The target was a core-binding (CB) domain-containing protein from Pseudomonadota, possibly just one domain of the full protein. Its site combined helices and loops, with hydrophobic side chains among lysines and arginines.

Target sequence: METNTTSAPPKKRLDQVRDKIRFKHYGLSTEDTDVSWIKQFILFNAKRHPTKMGAAEVERFLTYLATERHVSSSTQNQALSAILFLYRDVLAVQWPWLDGMVELRRSSAV

The binder was an antibody Fv, whose heavy and light chains started as: VH: EVQLVQSGAEVKKPGESLKISCKGSGYTFTDYYIGWVRQMPGKGLEWMGMIYADFNVRYYSEKFKVQVTISADKSISTAYLQWSSLKASDTAMYYCARDIDEDGTGYEYWGQGTLVTVSS VL: DIVMTQTPLSLSVTPGQPASISCRSSQSLSSSLGYRPLHWYLQKPGQSPQLLIYEVSNRASGVPDRFSGSGSGTDFTLKISRVEAEDVGVYYCMQDVTVVATFGQGTKVEIK

Predicted structure:
Amino acid sequence: METNTTSAPPKKRLDQVRDKIRFKHYGLSTEDTDVSWIKQFILFNAKRHPTKMGAAEVERFLTYLATERHVSSSTQNQALSAILFLYRDVLAVQWPWLDGMVELRRSSAV
Amino acid sequence: EVQLVQSGAEVKKPGESLKISCKGSGYTFTDYYIGWVRQMPGKGLEWMGMIYADFNVRYYSEKFKVQVTISADKSISTAYLQWSSLKASDTAMYYCARDIDEDGTGYEYWGQGTLVTVSS
Amino acid sequence: DIVMTQTPLSLSVTPGQPASISCRSSQSLSSSLGYRPLHWYLQKPGQSPQLLIYEVSNRASGVPDRFSGSGSGTDFTLKISRVEAEDVGVYYCMQDVTVVATFGQGTKVEIK
């Protein structure tokens, strides 16, 4: 049996991020910075949908930033914060591995 | 305007190495994945792998990951597919392709193909 | 790897008649937020493949409206409402929901 499902096209991931940043009343410079990190994270991981990615993908990306791009720990934390915003605020998911990522950020400050 | 231009046909013997190329133009090369697709004579399309040049991130089909190396030189907007030791079973047409846009998927742009013939 | 199975593998069609090609995946291709990474390509004789339909149902630029795609989950269909001589070639479905993309075996469409 053929099913012809008609739905509105889904909003692009970057536009969803921009909408959430504006809803949370963040400044324009914060919006551009977070969108840039989220775009890089998605592209680094083969354009996979963020709901198909987890802690391993985040850790690989942060490691790449440190070892190949030689970014500071402050810059890595900016990237991690943008990725956490993507999952917790834009996608509104409460996955256990996200709590582990928050603890990792705090630990790296030791 | 967007173009993927591949290197010319190759005739090789088993055991020889080979590196074929795919040059992108008309767009920012480092913003997109380039995929590689094999088509054996009279057969269908097989996805081999892809590369995102800016990060030097490569992904392979399990079938091909020990048989070929995918690389890129972003300074000349060129992706490569490489064998260290060709076999007769590598005789095929090889295509490169680029996704429709940065955020979407689906190969909208294709190279003209590179025919590789491996025979004694 | 996700296996894509096309049926039929060959199709001989009288000009002006409809054609339908099925593509079945070994795993669901549905994702949250409606993203559906299933695409259709046509390879005309002697040519590189060309994109027909992307993300299940969107026609690529320049593709006539006699081509349509539909489906969800594991079952997808390409339809040609009236086959023309220029539609001859091999049709492939492709998924890229995971890192590793895969093609169906192809469906050869000929004019009878």

Residues are numbered sequentially along each chain, not by an antibody scheme. Every structure and binding verdict here came from computation, and none was measured. Each variant was compared with the reference, the best design up to that point.

The heavy M50Y variant was predicted to be detrimental. Tyrosine put a rigid ring in place of a flexible side chain in CDR-H2, but neither this variant nor the starting design could be placed reliably on the target, so no contacts explained the result.

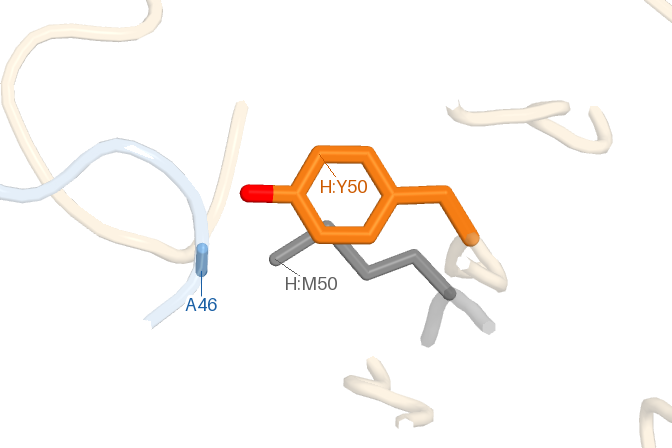
Heavy M50Y is shown near target A46, with the old side chain in gray, the new one in orange and the target in blue. In every panel, a dashed line is a polar contact in that particular model; only those that persist from model to model count as bonds in the text.

Applied to the reference, light T98D favored binding in the model. The Fv now took a well-defined pose, in which this CDR-L3 aspartate formed a salt bridge with target R48. Neutral threonine cannot pair charges in this way, so the acid plausibly supplied an anchor. This variant became the reference.

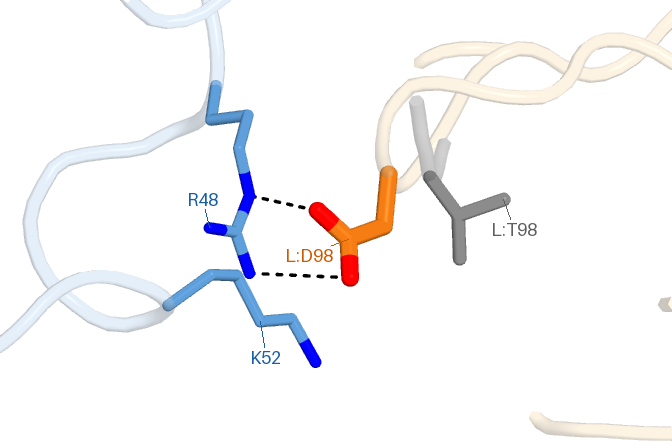
Light T98D is shown with target R48 and K52.

Heavy Y52W probably impaired binding, according to the prediction. The CDR-H2 tyrosine had rested against target L43, while tryptophan also reached Q40 and F44, and the pose shifted. New contacts appeared, including a salt bridge from heavy D31 to target K39, but heavy F55 left target L43, and heavy Y33 and D101 lost hydrogen bonds to target A46 and K47, respectively. The larger ring apparently displaced more than it contributed.

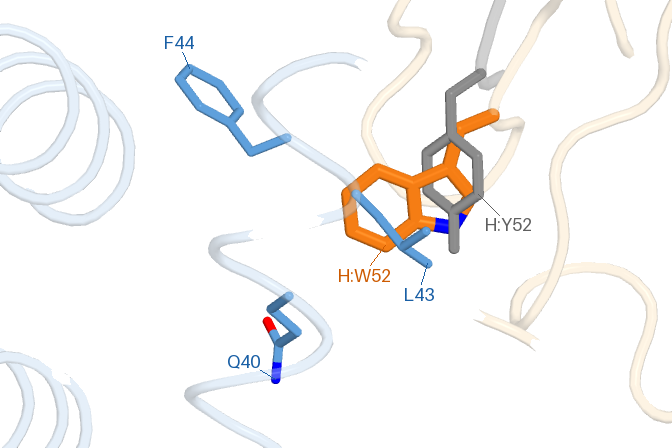
Heavy Y52W is shown with target Q40, L43 and F44.

For heavy F55Q, the computed verdict was strongly detrimental. This CDR-H2 phenylalanine had packed against target Q40, L43, F44, Y64 and R69, all in helices. With glutamine, no reliable pose remained. A polar amide is a poor substitute for a ring on a largely hydrophobic patch, and the size of the loss suggested a central contact.

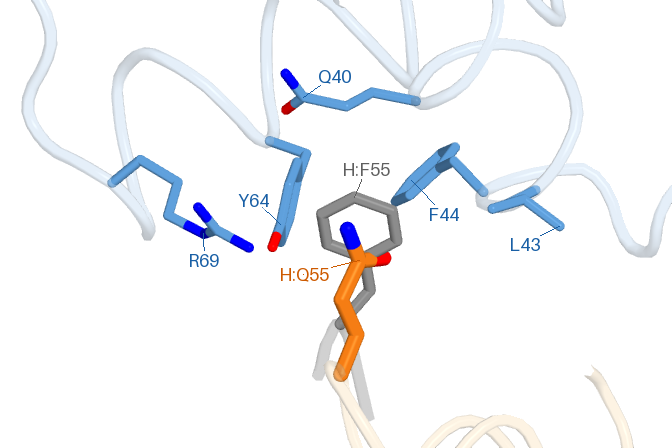
Heavy F55Q is shown with target Q40, L43, F44, Y64 and R69.

Applied to the reference, light S31L was predicted to favor binding. In CDR-L1, serine's hydrogen bond to target H49 gave way to leucine packing against the same residue. The pose shifted, light S32 gained two hydrogen bonds to H49, and light L33 met target P50. The benefit may have come from reseating the loop, with a neighbor taking over the polar role. The replacement was carried forward.

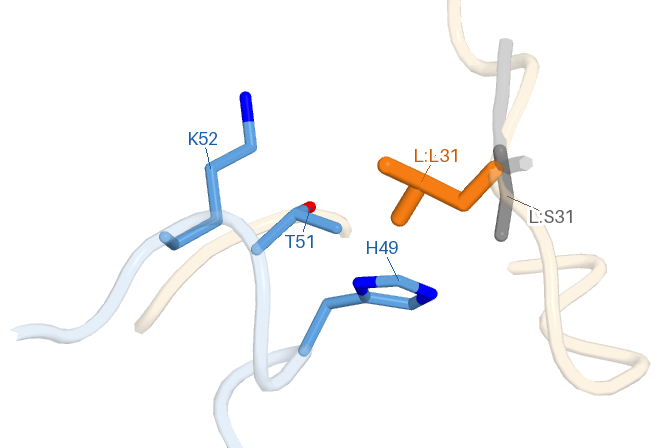
Light S31L is shown with target H49, T51 and K52.

Heavy F55W was expected to impair binding. Tryptophan preserved the packing against target Q40, L43, F44 and Y64 but lost R69. Being aromatic was evidently not enough, and the bulkier double ring may have fitted the patch less well.

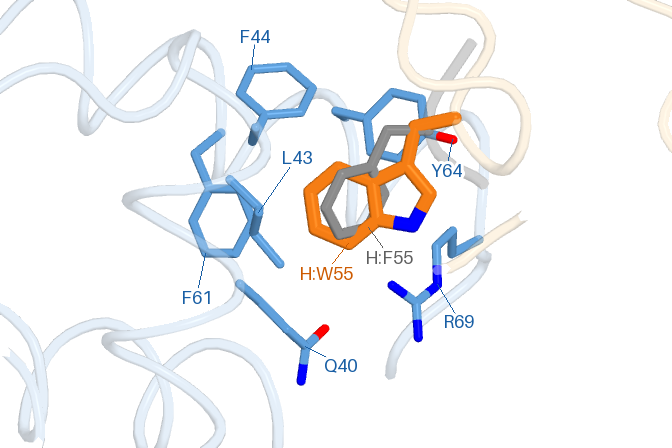
Heavy F55W is shown with target Q40, L43, F44, F61, Y64 and R69.

The heavy E102D variant was computed to be inconsequential. The shorter CDR-H3 acid kept both the packing and the salt bridge with target K39, although a backbone hydrogen bond to target K47 disappeared. Charge seemed to matter more than length here, and the reference retained glutamate.

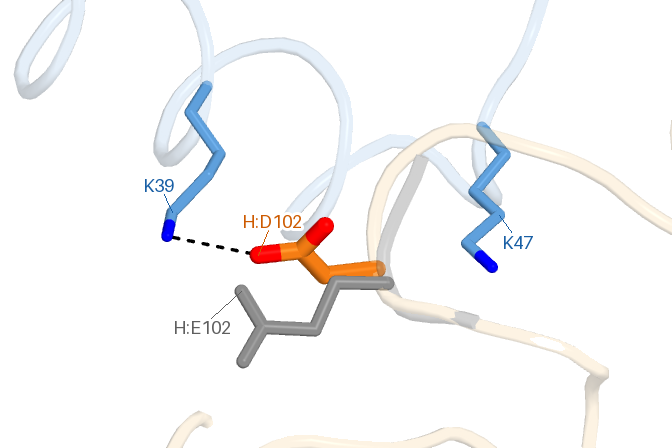
Heavy E102D is shown with target K39 and K47.

Introduced into the reference, light S32L disfavored predicted binding. The backbone hydrogen bond to target H49 survived, but leucine has no hydroxyl and lost serine's other bond to that residue. It packed against target T51 instead, while light L33 came away from target P50. The new nonpolar contact apparently did not repay those losses.

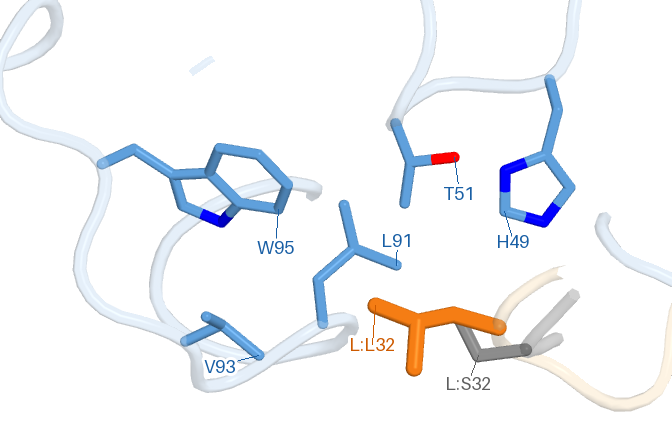
Light S32L is shown with target H49, T51, L91, V93 and W95.

Light D98T probably impaired binding, by the model's estimate. Aspartate had formed a salt bridge with target R48 and lain against K52, whereas the restored threonine only grazed R48. This reversal supported the view that the negative charge was useful, even with light L31 in place.

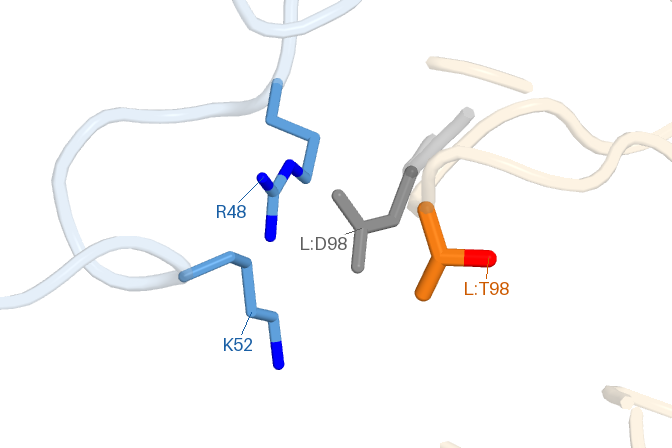
Light D98T is shown with target R48 and K52.

The predicted verdict on light G34I was detrimental. The CDR-L1 glycine had made only glancing contact with target K11 and Q16. Isoleucine reached target P10, but light S32 lost a hydrogen bond to target H49. Glycine allows backbone shapes that a branched residue resists, so the replacement may have strained the loop.

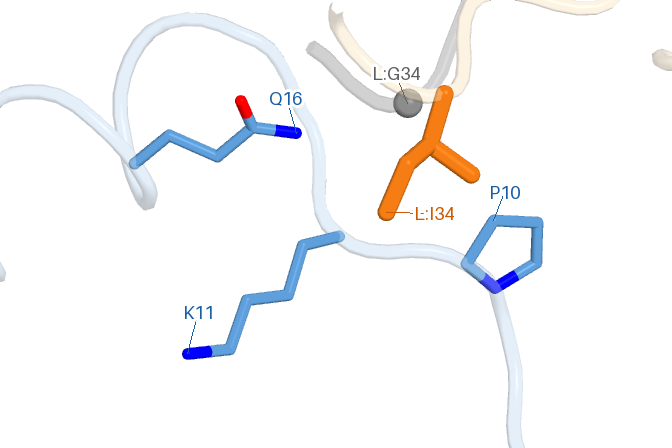
Light G34I is shown with target P10, K11 and Q16.

Applied to the reference, heavy F55P disfavored binding in the model. Proline touched target F44 and Y64 but gave up Q40, L43 and R69. Heavy Y59 also lost its hydrogen bond to the target F44 backbone, and heavy D101 and E102 lost their backbone bonds to target K47. The small, constrained ring seemed to loosen both CDR-H2 and CDR-H3.

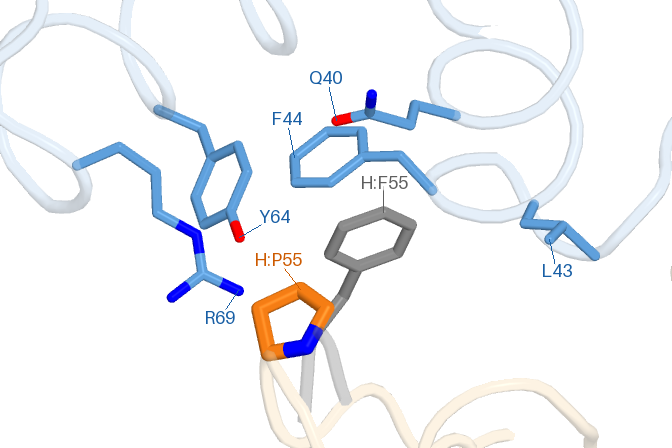
Heavy F55P is shown with target Q40, L43, F44, Y64 and R69.

Light S32D was predicted to make little difference to binding. Unlike leucine, aspartate kept both hydrogen bonds to target H49, which suggested that this position needed a hydrogen-bonding side chain. Light Y35 gained a bond to the target K47 backbone without evident benefit, and serine stayed in the reference.

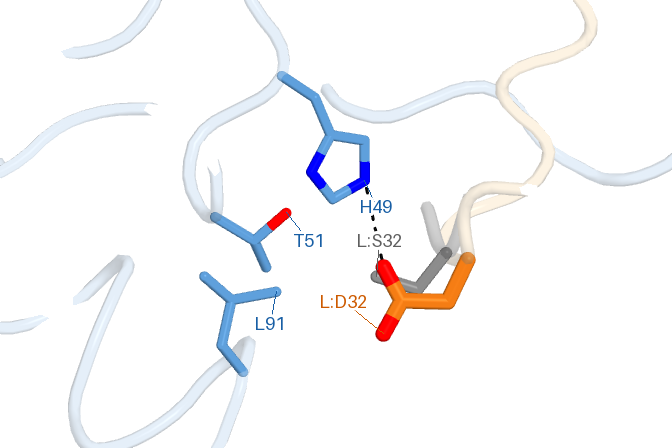
Light S32D is shown with target H49, T51 and L91.

The heavy F55L variant was computed to be detrimental. Like proline, leucine held only target F44 and Y64. Heavy D101 gained packing against target K12, but heavy D101, E102 and G104 all lost backbone hydrogen bonds to target K47. Hydrophobicity alone apparently could not replace the reach and flat face of phenylalanine.

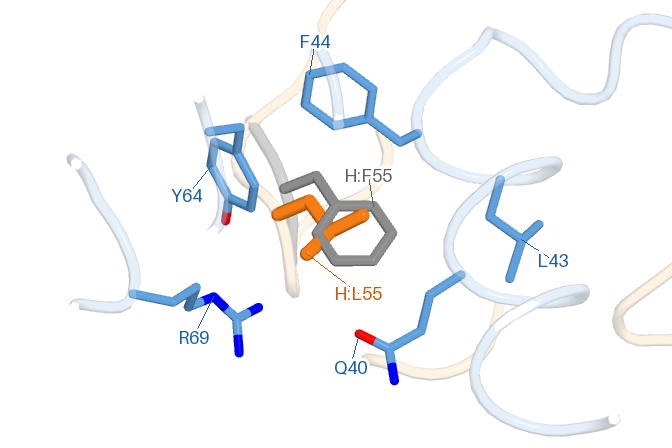
Heavy F55L is shown with target Q40, L43, F44, Y64 and R69.

Placed in the reference, heavy D103I disfavored predicted binding. This CDR-H3 aspartate had formed a salt bridge with target R13 and hydrogen bonds to the backbone of R13 and L14. Isoleucine gave these up while adding packing against target I42 and L43. The pose shifted, bringing further packing against target K12 and K47 but breaking the backbone bonds from heavy D101, E102 and G104 to K47. The polar network was probably worth more than the added nonpolar contact.

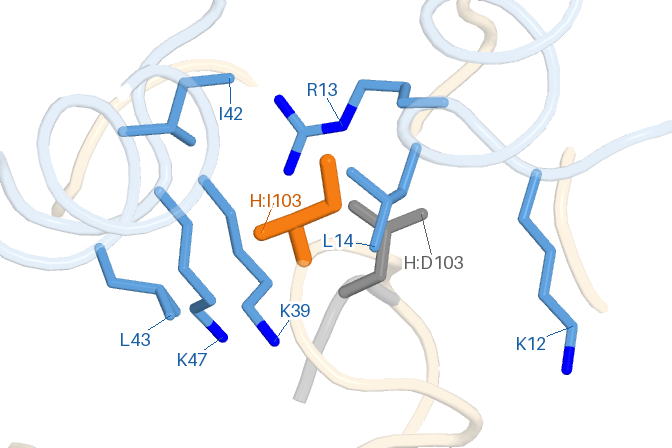
Heavy D103I is shown with target K12, R13, L14, K39, I42, L43 and K47.

Light Y35W probably improved binding, according to the prediction. The CDR-L1 tyrosine had lain against target R13 and H49. Tryptophan kept both, extended to I42, R48 and P50, and formed a hydrogen bond to the R13 backbone. In contrast to heavy position 52, there seemed to be room for the larger ring without sacrificing other contacts. This variant became the reference.

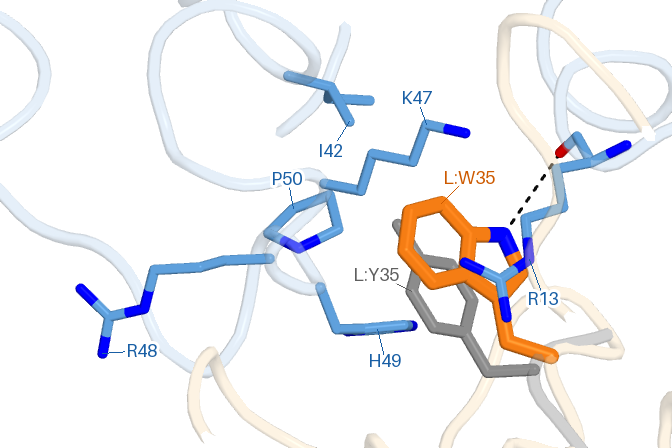
Light Y35W is shown with target R13, I42, K47, R48, H49 and P50.

For light L33F, the computed verdict was detrimental. Leucine had packed against target Q16, H49, P50 and L91. Phenylalanine kept Q16, including the backbone hydrogen bond, and L91, but exchanged H49 and P50 for V90. Light W35 also lost target I42, and light E55 lost its salt bridge to target R13. The extra bulk may have disturbed an already close fit.

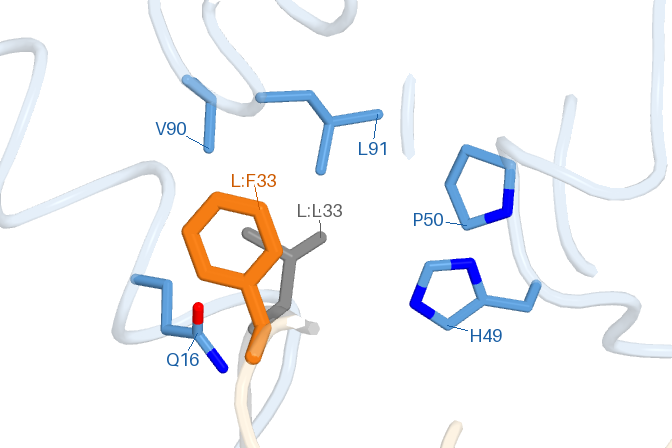
Light L33F is shown with target Q16, H49, P50, V90 and L91.

The best design overall carried light S31L+Y35W+T98D with an unchanged heavy chain. It was predicted to bind far better than the start, and its interface was modelled with confidence.

Final sequences: VH: EVQLVQSGAEVKKPGESLKISCKGSGYTFTDYYIGWVRQMPGKGLEWMGMIYADFNVRYYSEKFKVQVTISADKSISTAYLQWSSLKASDTAMYYCARDIDEDGTGYEYWGQGTLVTVSS VL: DIVMTQTPLSLSVTPGQPASISCRSSQSLSLSLGWRPLHWYLQKPGQSPQLLIYEVSNRASGVPDRFSGSGSGTDFTLKISRVEAEDVGVYYCMQDVDVVATFGQGTKVEIK

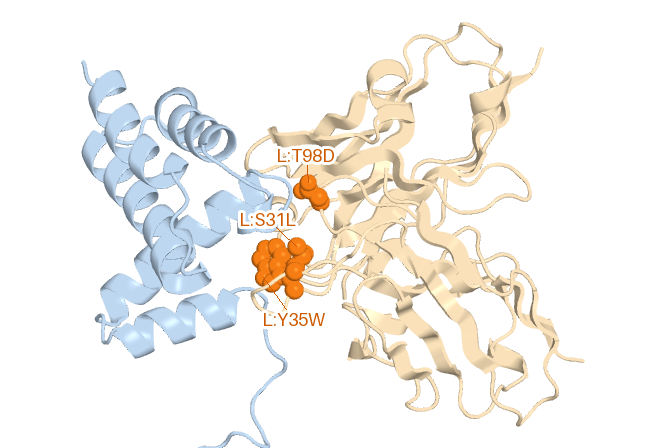
The whole final complex is shown with the target in pale blue, the binder in pale orange and the side chains that differ from the start as orange spheres.

On the heavy chain, the predictions favored phenylalanine at position 55, covering the helical patch around target L43, F44 and Y64, with tyrosine at 52 beside it. On the light chain, they favored leucines at 31 and 33 and tryptophan at 35 around target H49 and P50, together with a small hydrogen-bonding residue at 32, either serine or aspartate, and glycine at 34.

The favored design also met the target's positive charges with acids. Light D98 paired with target R48, and either acid at heavy 102 served for target K39. Aspartate was preferred to isoleucine at heavy 103, although it was not among the final model's contacts. Heavy D99, heavy D101 and light E55 paired with target K47, K12 and R13, respectively, but were never varied.

The predictions argued against replacing heavy F55, adding bulk at heavy 52 or light 33 and 34, removing the charge at light 98, and putting hydrophobic residues at light 32 or heavy 103. They favored added packing where it left the surrounding contacts intact, especially the hydrogen bonds to target K47 and H49.